Engineer: The site on this Trm112 family protein from Sphingobacteriaceae mixes strand backbone, nonpolar side chains and charges. How does an antibody Fv cover the greasy parts while satisfying the polar groups it buries?

The target is: MKLNTIAKLCCPFDKQDLQLKTLAQDLDQNVIEGILSCKTCMRNYPIIYGVPIMAPDEYRQIALEQPVIDRWKLEYYIDPLHLLPE

The starting Fv is: VH: QVQLQQSGPRLVRPSQTLSLTCAISGDSVSSSNAVWSWIRQSPSRGLEWLGRTAYYSEWVNDYAVSVKSRITVNPDTSRNQFTLQLNSVTPEDTALYYCARMDIEGGIPNFSFDYWGQGTLVTVSS VL: QSALTQPASVSGSPGQSITISCTGTSSNIGRYQFVSWYQQHPDKAPKVLLYEVNQRASGVSSRFSGSKSGNTASLTISGLQAEDQADYHCSSKGPGRGLVFGGGTKLTVL

The two are predicted to dock like this:
């Protein structure tokens, strides 16, 4: 996903701007892995294989996100609880 | 302020175990905001990351492939320190050894070392 | 050999700008944002200058800047000063939890 496309995204819960933490890019500077964070509601949305997972809270499923969280614990030392709001 | 103070012997014979200690002040070895590492430096190899210990709900250890079969890094929460043990040393293990802290900014590591020990020059020689 | 390639030495005059390169592969520098630079004066431990390619550590002068393109990261020092004379090391995350360093670059200020 290109940076200017990411800049158009907003928090699906409160419509506020998101901050990007880039973890990995390809050679064309597409963000392959990253975290989009809302500083207002403190929600985090992972970017996996270039796709942000931005479903509203009632449609987010931990089981679908868990494989990414588990791989990121291995790859990046990311605490799974850090990514998961209530 | 975080400070790292190293101790341990400076001369080790071949085939023995190299053991070093890193005492931490200004932070906790069990902090979820830090990863505790050992790094060595030699003229021929430069800086070389060896291994780490960290607390993520449980203790997790990782080691560089080059030393994985010989290395152990252990935390000691009662003394607020962590240790390096490197078994079966050879003269190629002669180096300046550092302990270092990797910061975890907001639960996400930045893979950089913000605090370093003073260094311990270890010579492996008969 | 080091997993990342740096020039063995570079030199510059006071007031000039210099750039130190750090070349890796598509499995480290080319993939991950986690590239760091360290300054090491003689008989001292390394001190972090930059992390995440271009983020300055606390208290580091804006004369130090970083970038990367493809598999090569760069440290640029503008307005060279005598105290910048030191060894400079780069590092990058590799696959899994791996971390690799460059061989180091000795900077001489003439």
């Amino acid at each position: 996903m290109k940076l200017n496309t990411i800049a158009k995204l907003c928090c699906p819960f409160d419509k506020q701007d998101l901050q990007l933490k880039t973890l990995a890019q390809d050679l064309d500077q597409n963000v392959i892995e990253g975290i989009l964070s809302c500083k207002t509601c403190m929600r985090n949305y992972p970017i996996i294989y270039g796709v942000p997972i931005m479903a509203p809270d009632e449609y987010r499923q931990i089981a679908l996100e868990q494989p990414v969280i588990d791989r990121w614990k291995l790859e990046y030392y990311i605490d799974p609880l850090h990514l998961l709001p209530e | 302020q975080v400070q790292l103070q190293q101790s341990g012997p400076r001369l080790v014979r071949p085939s023995q175990t190299l053991s070093l200690t890193c005492a931490i002040s200004g932070d906790s070895v069990s902090s979820s905001n830090a990863v505790w590492s050992w790094i060595r430096q030699s003229p021929s190899r430069g800086l070389e990351w060896l291994g780490r210990t960290a607390y993520y709900s449980e203790w997790v250890n990782d080691y560089a492939v080059s030393v994985k079969s010989r290395i152990t890094v252990n935390p000691d929460t009662s003394r607020n320190q962590f240790t390096l043990q490197l078994n079966s040393v050879t003269p190629e293990d002669t180096a300046l050894y550092y302990c270092a802290r990797m910061d975890i900014e907001g639960g996400i590591p930045n893979f950089s070392f913000d605090y370093w020990g003073q260094g311990t020059l270890v010579t492996v020689s008969s | 050999q080091s997993a990342l390639t740096q020039p063995a030495s570079v030199s510059g005059s006071p007031g000039q700008s210099i750039t130190i390169s750090c070349t890796g592969t598509s499995s480290n520098i080319g993939r991950y944002q986690f590239v760091s630079w360290y300054q090491q004066h003689p008989d001292k431990a390394p001190k972090v200058l930059l992390y995440e390619v271009n983020q300055r550590a606390s208290g580091v002068s804006s004369r130090f800047s970083g970038s990367k393109s493809g598999n090569t990261a760069s440290l640029t020092i503008s307005g060279l000063q005598a105290e910048d004379q030191a060894d400079y090391h780069c590092s990058s995350k590799g696959p899994g939890r791996g971390l690799v360093f460059g061989g180091g670059t000795k900077l001489t200020v003439l």

Analyst: Every structure and binding effect discussed here is inferred by computation, not observed. H: and L: mark the heavy and light chains, target residues have no prefix, and numbering is sequential along each chain. At the start, CDR-L1 hydrogen bonds to the backbone of L23 and Q25, heavy-chain loops meet Y76 and Y77, and salt bridges join L:E52 to K21 and L:K93 to E75.

Engineer: Can you tell me how binding shifts, if at all, with L:Q33T, L:F34I, L:G96N and L:R97F?

Analyst: It shifts downward in the prediction, so the start remains the working design. Originally, L:Q33 and L:F34 cover T22, L23 and Y76, L:G96 bonds to E75, and L:R97 bonds to the backbone of K73 and L74. Phenylalanine cannot make arginine's side-chain hydrogen bonds, but without a reliable model of the new complex, no single mutation can be blamed.

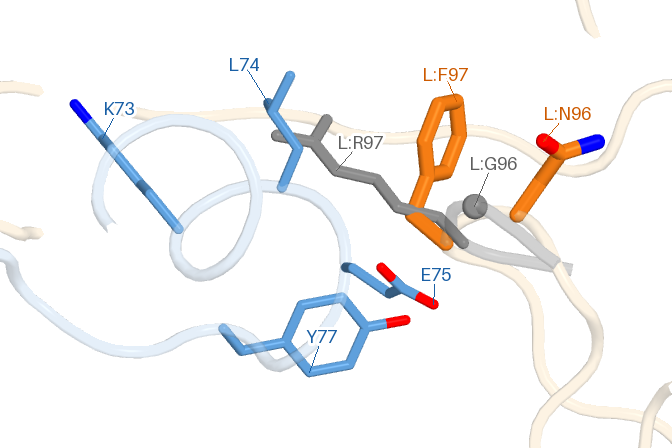
L:R97F and L:G96N are shown near K73, L74, E75 and Y77, with old side chains gray, new ones orange and target residues blue. The close-ups each come from a single predicted structure, whose polar contacts are dashed; the description keeps to bonds found in a majority of the models.

Engineer: Suppose H:P109E were present. Would the Fv become a poorer binder?

Analyst: No, it is predicted to be about as good, and the mutation is not kept. Proline lies against Y76 and Y77, glutamate only against Y77, and the hydrogen bonds from H:R52 and H:Y56 to Y77 disappear. The contacts don't explain why this costs so little.

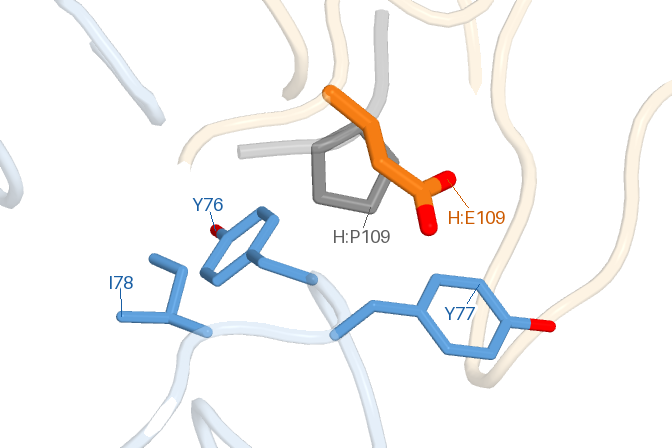
H:P109E is shown with target Y76, Y77 and I78.

Engineer: What does L:G30D do to the strength of the complex?

Analyst: It is predicted to weaken it, so glycine stays. L:G30 only grazes Q25, D26 and L27, and the mutant cannot be placed with confidence. Aspartate may crowd the loop or repel D26.

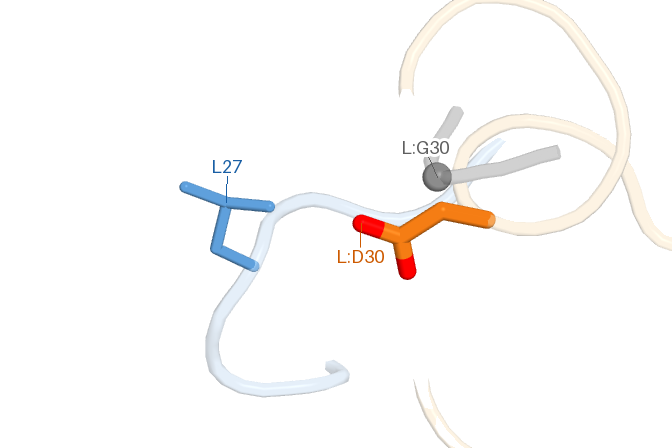
L:G30D is shown beside target L27.

Engineer: Is the design with H:R52Y, H:Y56W, H:G106D and L:F34H a stronger binder than the working design?

Analyst: No, it is computed to be equivalent and is set aside. H:Y52 and H:W56 still touch Y77 but lack their predecessors' hydrogen bonds to it. The tryptophan also reaches D79, H:D106 gains a salt bridge to K39 and a backbone hydrogen bond to H82, and L:H34 retains L23 and Y76. Gains and losses may cancel.

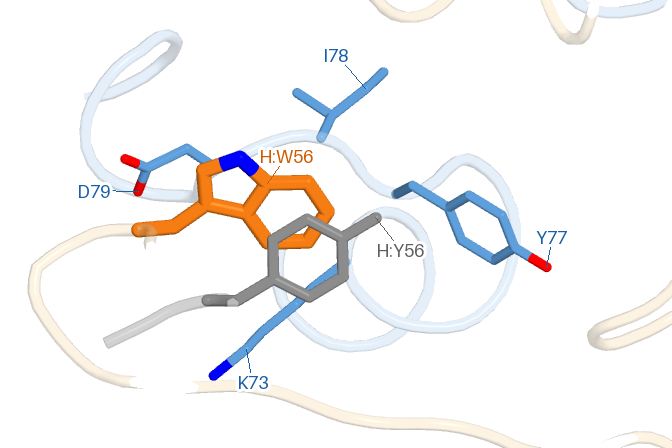
H:Y56W is shown with target K73, Y77, I78 and D79.

Engineer: How does binding shift, if at all, with L:R31Y?

Analyst: Predicted binding shifts upward, and this becomes the working design. The backbone hydrogen bond to Q25 survives, the ring adds contact with A24 and I32, and L:Q33 gains a hydrogen bond to Q25. An aromatic ring probably covers this nonpolar patch better than a flexible, charged arginine.

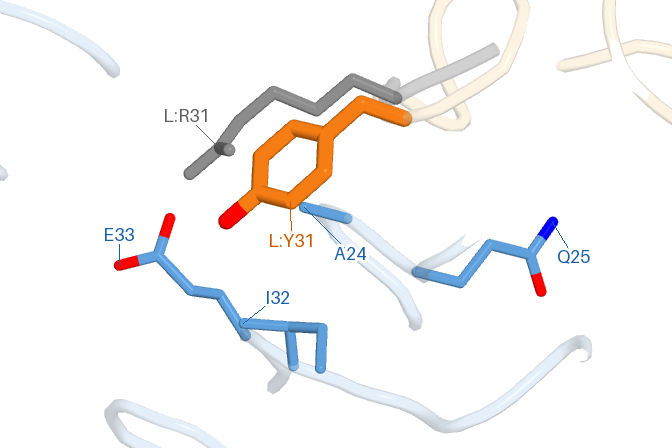
L:R31Y is shown with target A24, Q25, I32 and E33.

Engineer: Suppose H:F111Y, L:Y32R and L:R97K were added. Would it bind more poorly?

Analyst: Yes, far more poorly by prediction, so all are dropped. In the working design, H:F111 rests on Y76 and Y77, L:Y32 bonds to E75 and touches Y76, and L:R97 meets L74. No dependable pose emerges for the mutant. Disturbed aromatic packing around Y76 is plausible, but the mutations cannot be separated.

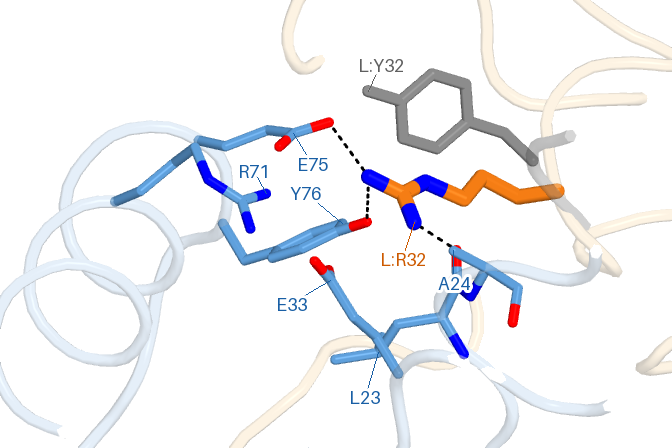
L:Y32R is shown with target L23, A24, E33, R71, E75 and Y76.

Engineer: What do H:Y56K, H:G106W, L:Y31I and L:Y32W do to the complex?

Analyst: They weaken it greatly in the prediction, and the working design stands. They replace the tyrosines that meet Y77, the A24 and I32 patch, and E75, while putting a large ring where glycine skims L84 and P85. Lost packing or crowding could be responsible, though the new geometry is too uncertain to tell.

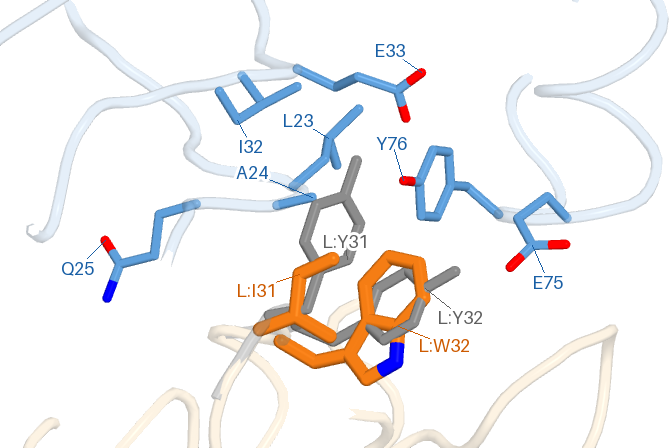
L:Y32W and L:Y31I are shown with target L23, A24, Q25, I32, E33, E75 and Y76.

Engineer: Is the L:S26G variant stronger than the working design?

Analyst: No, its predicted binding is equivalent, so serine stays. Serine touches L27, whereas glycine makes no lasting contact, which suggests that this interaction contributes little.

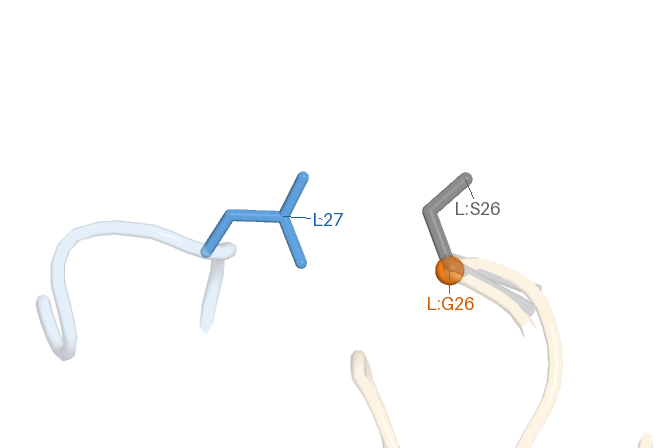
L:S26G is shown beside target L27.

Engineer: Could you tell me how binding shifts with H:I108Q, L:G30H and L:F34L?

Analyst: It is predicted to shift sharply downward, and none is retained. Beforehand, H:I108 lies against K21 and I35, L:G30 sits close to Q25, and L:F34 spans L23 and Y76. The mutant has no trustworthy pose. A polar amide on a greasy surface, added bulk at the glycine or loss of the phenyl ring could each hurt.

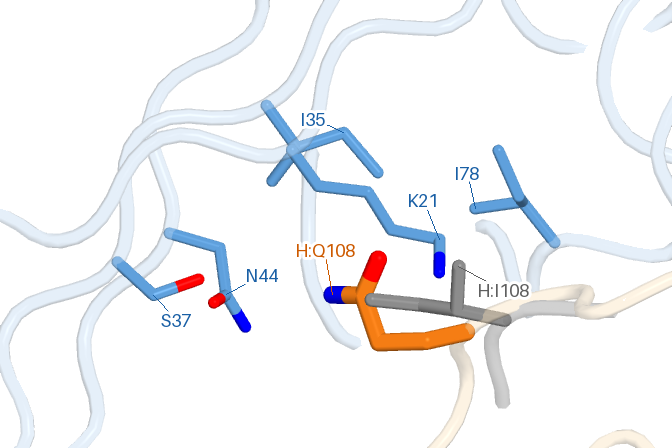
H:I108Q is shown with target K21, I35, S37, N44 and I78.

Engineer: Suppose the Fv carried H:I104R, H:P109L and H:F111V. Would it be a poorer binder?

Analyst: Yes, a poorer one as modelled, so the working design is unchanged. H:R104 keeps contact with Y77, and H:L109 meets Y76 and Y77 where proline meets Y76 and I78. H:V111, however, loses phenylalanine's hold on both tyrosines, and L:Q33 loses its bond to Q25. The missing ring is a likely contributor, though it is not isolated.

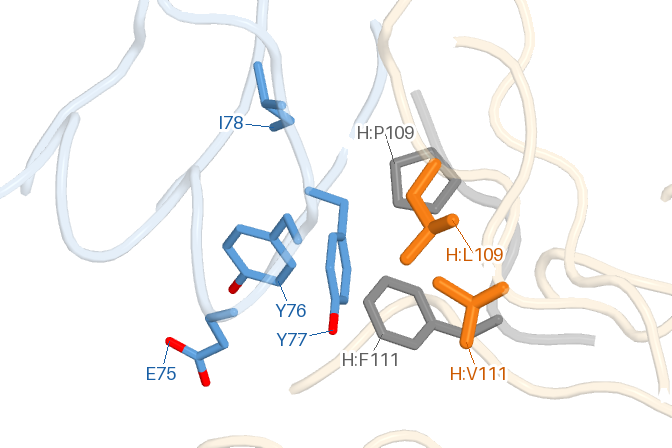
H:P109L and H:F111V are shown with target E75, Y76, Y77 and I78.

Engineer: What does H:G107A do to the strength of the complex?

Analyst: Nothing notable is predicted, and glycine is kept. Alanine exchanges glancing contacts with Y77, I78 and L84 for packing against H82, while the L:Q33 bond to Q25 goes. These small changes may offset each other.

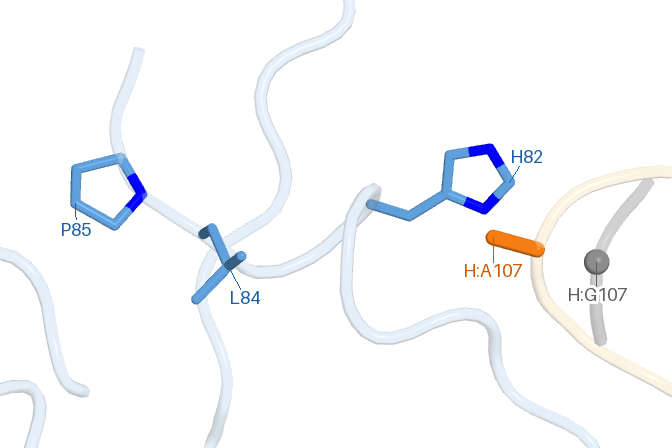
H:G107A is shown with target H82, L84 and P85.

Engineer: Is the design with H:G106L, H:I108V and L:Q33A a stronger binder?

Analyst: Yes, it is predicted to be stronger and becomes the working design. H:L106 only brushes the target, and H:V108 keeps K21 while trading I35 for I78. L:A33 gives up the hydrogen bond to Q25 but retains the T22 contact and the backbone bond to L23, so glutamine's amide appears dispensable. Elsewhere, H:P109 gains Y77 and L:K68 bonds to Q29, while H:V35 and H:M102 lose Y77. The loops may seat better, but no mutation earns the credit alone.

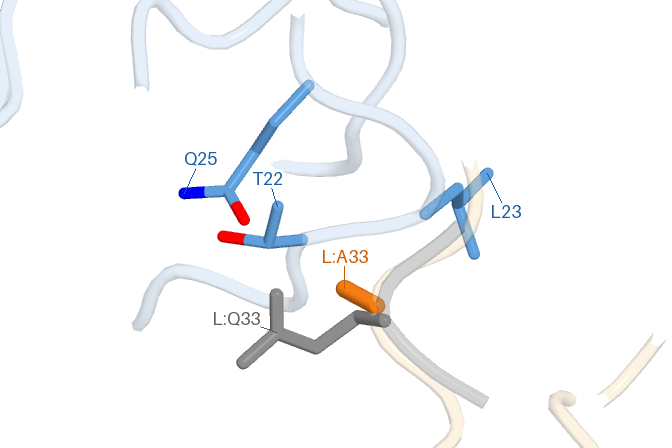
L:Q33A is shown with target T22, L23 and Q25.

Engineer: How does binding shift, if at all, with L:A33L?

Analyst: It shifts downward in the prediction, so alanine stays. Leucine keeps the T22 and L23 interactions and adds A24 and Q25, yet L:Y32 loses its packing against E75 and L:K68 its bond to Q29. A branched side chain may gain local contact at the cost of displacing its neighbours.

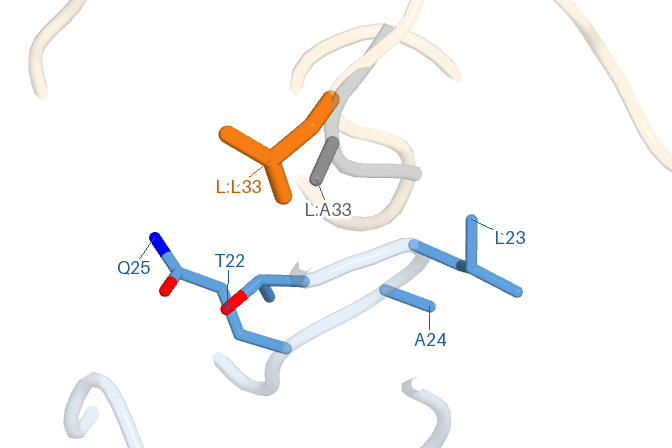
L:A33L is shown with target T22, L23, A24 and Q25.

Engineer: Suppose H:D114H were present. Would binding be poorer?

Analyst: No, it is expected to be about as good, and the working design stands. Neither side chain has a persistent contact with the target, which fits that result.

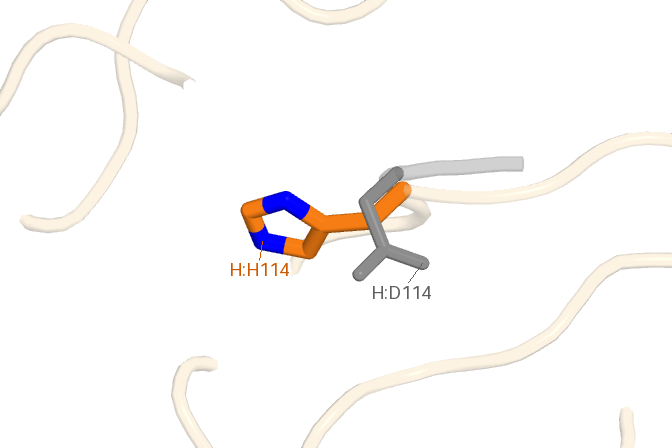
H:D114H is shown with no target residue close enough to draw.

Engineer: What do H:Y56Q, H:S112A, H:D114H and L:G96L do to the complex?

Analyst: They are predicted to strengthen it, and all are carried forward. L:L96 makes a backbone hydrogen bond to E75, which glycine only grazes in the preceding working design. H:Q56 still touches Y77 but lacks tyrosine's bonds to the Y77 and D79 backbone, while H:V35, H:A54 and H:I104 close around Y77. Some light-chain contacts go, including L:Y32 against Y76. H:A112 and H:H114 make no steady contact, and H:D114H alone is neutral. A better fit around Y77 and E75 is plausible, but the gain belongs to the set.

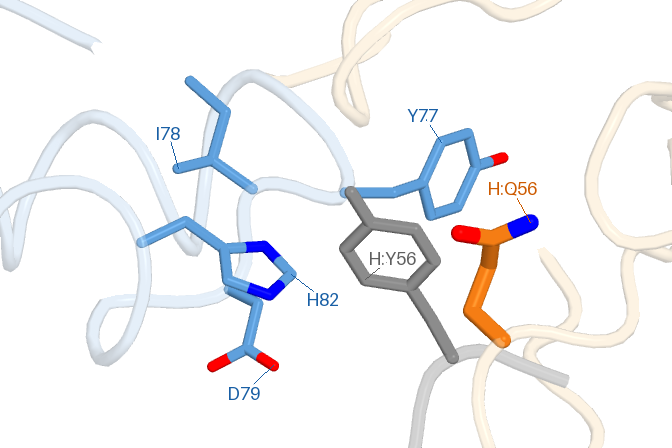
H:Y56Q is shown with target Y77, I78, D79 and H82.

Engineer: Which design comes out best overall?

Analyst: That one, which combines L:R31Y, L:Q33A, L:G96L, H:Y56Q, H:G106L, H:I108V, H:S112A and H:D114H. It is predicted to bind far better than the start, with moderate confidence in the modelled interface.

Its sequence is: VH: QVQLQQSGPRLVRPSQTLSLTCAISGDSVSSSNAVWSWIRQSPSRGLEWLGRTAYQSEWVNDYAVSVKSRITVNPDTSRNQFTLQLNSVTPEDTALYYCARMDIELGVPNFAFHYWGQGTLVTVSS VL: QSALTQPASVSGSPGQSITISCTGTSSNIGYYAFVSWYQQHPDKAPKVLLYEVNQRASGVSSRFSGSKSGNTASLTISGLQAEDQADYHCSSKGPLRGLVFGGGTKLTVL

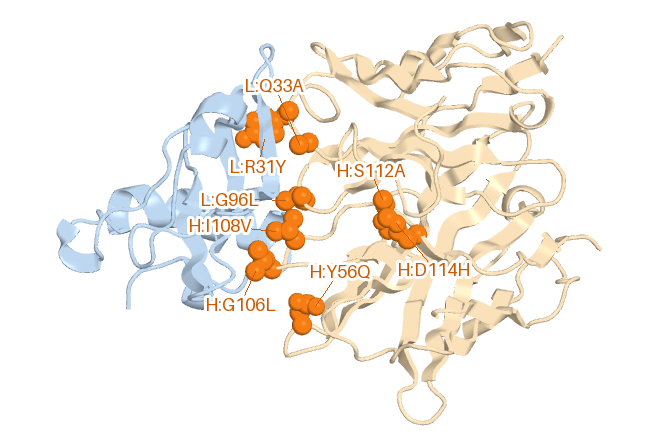
The final complex is shown with the target pale blue, the binder pale orange and side chains that differ from the start as orange spheres.

Engineer: So what does this target want from a binder?

Analyst: The predictions favor a largely nonpolar cradle for Y76 and Y77, built from H:V35, H:I104, H:V108 and H:P109, with rings at H:F111 and L:F34. Along the strand, they favor backbone hydrogen bonds from L:Y31 and L:A33, with the tyrosine covering A24 and I32 and a small side chain beside T22. The charges have partners: L:E52 for K21, and L:K93 for E75, supported by hydrogen bonds from L:Y32 and the L:L96 backbone.

They disfavor aspartate at L:G30 and leucine at L:A33. Less certainly, since these mutations come in groups, they argue against a polar residue at H:V108, aliphatic replacements for H:F111 or L:F34, and changes to L:Y32 or L:R97.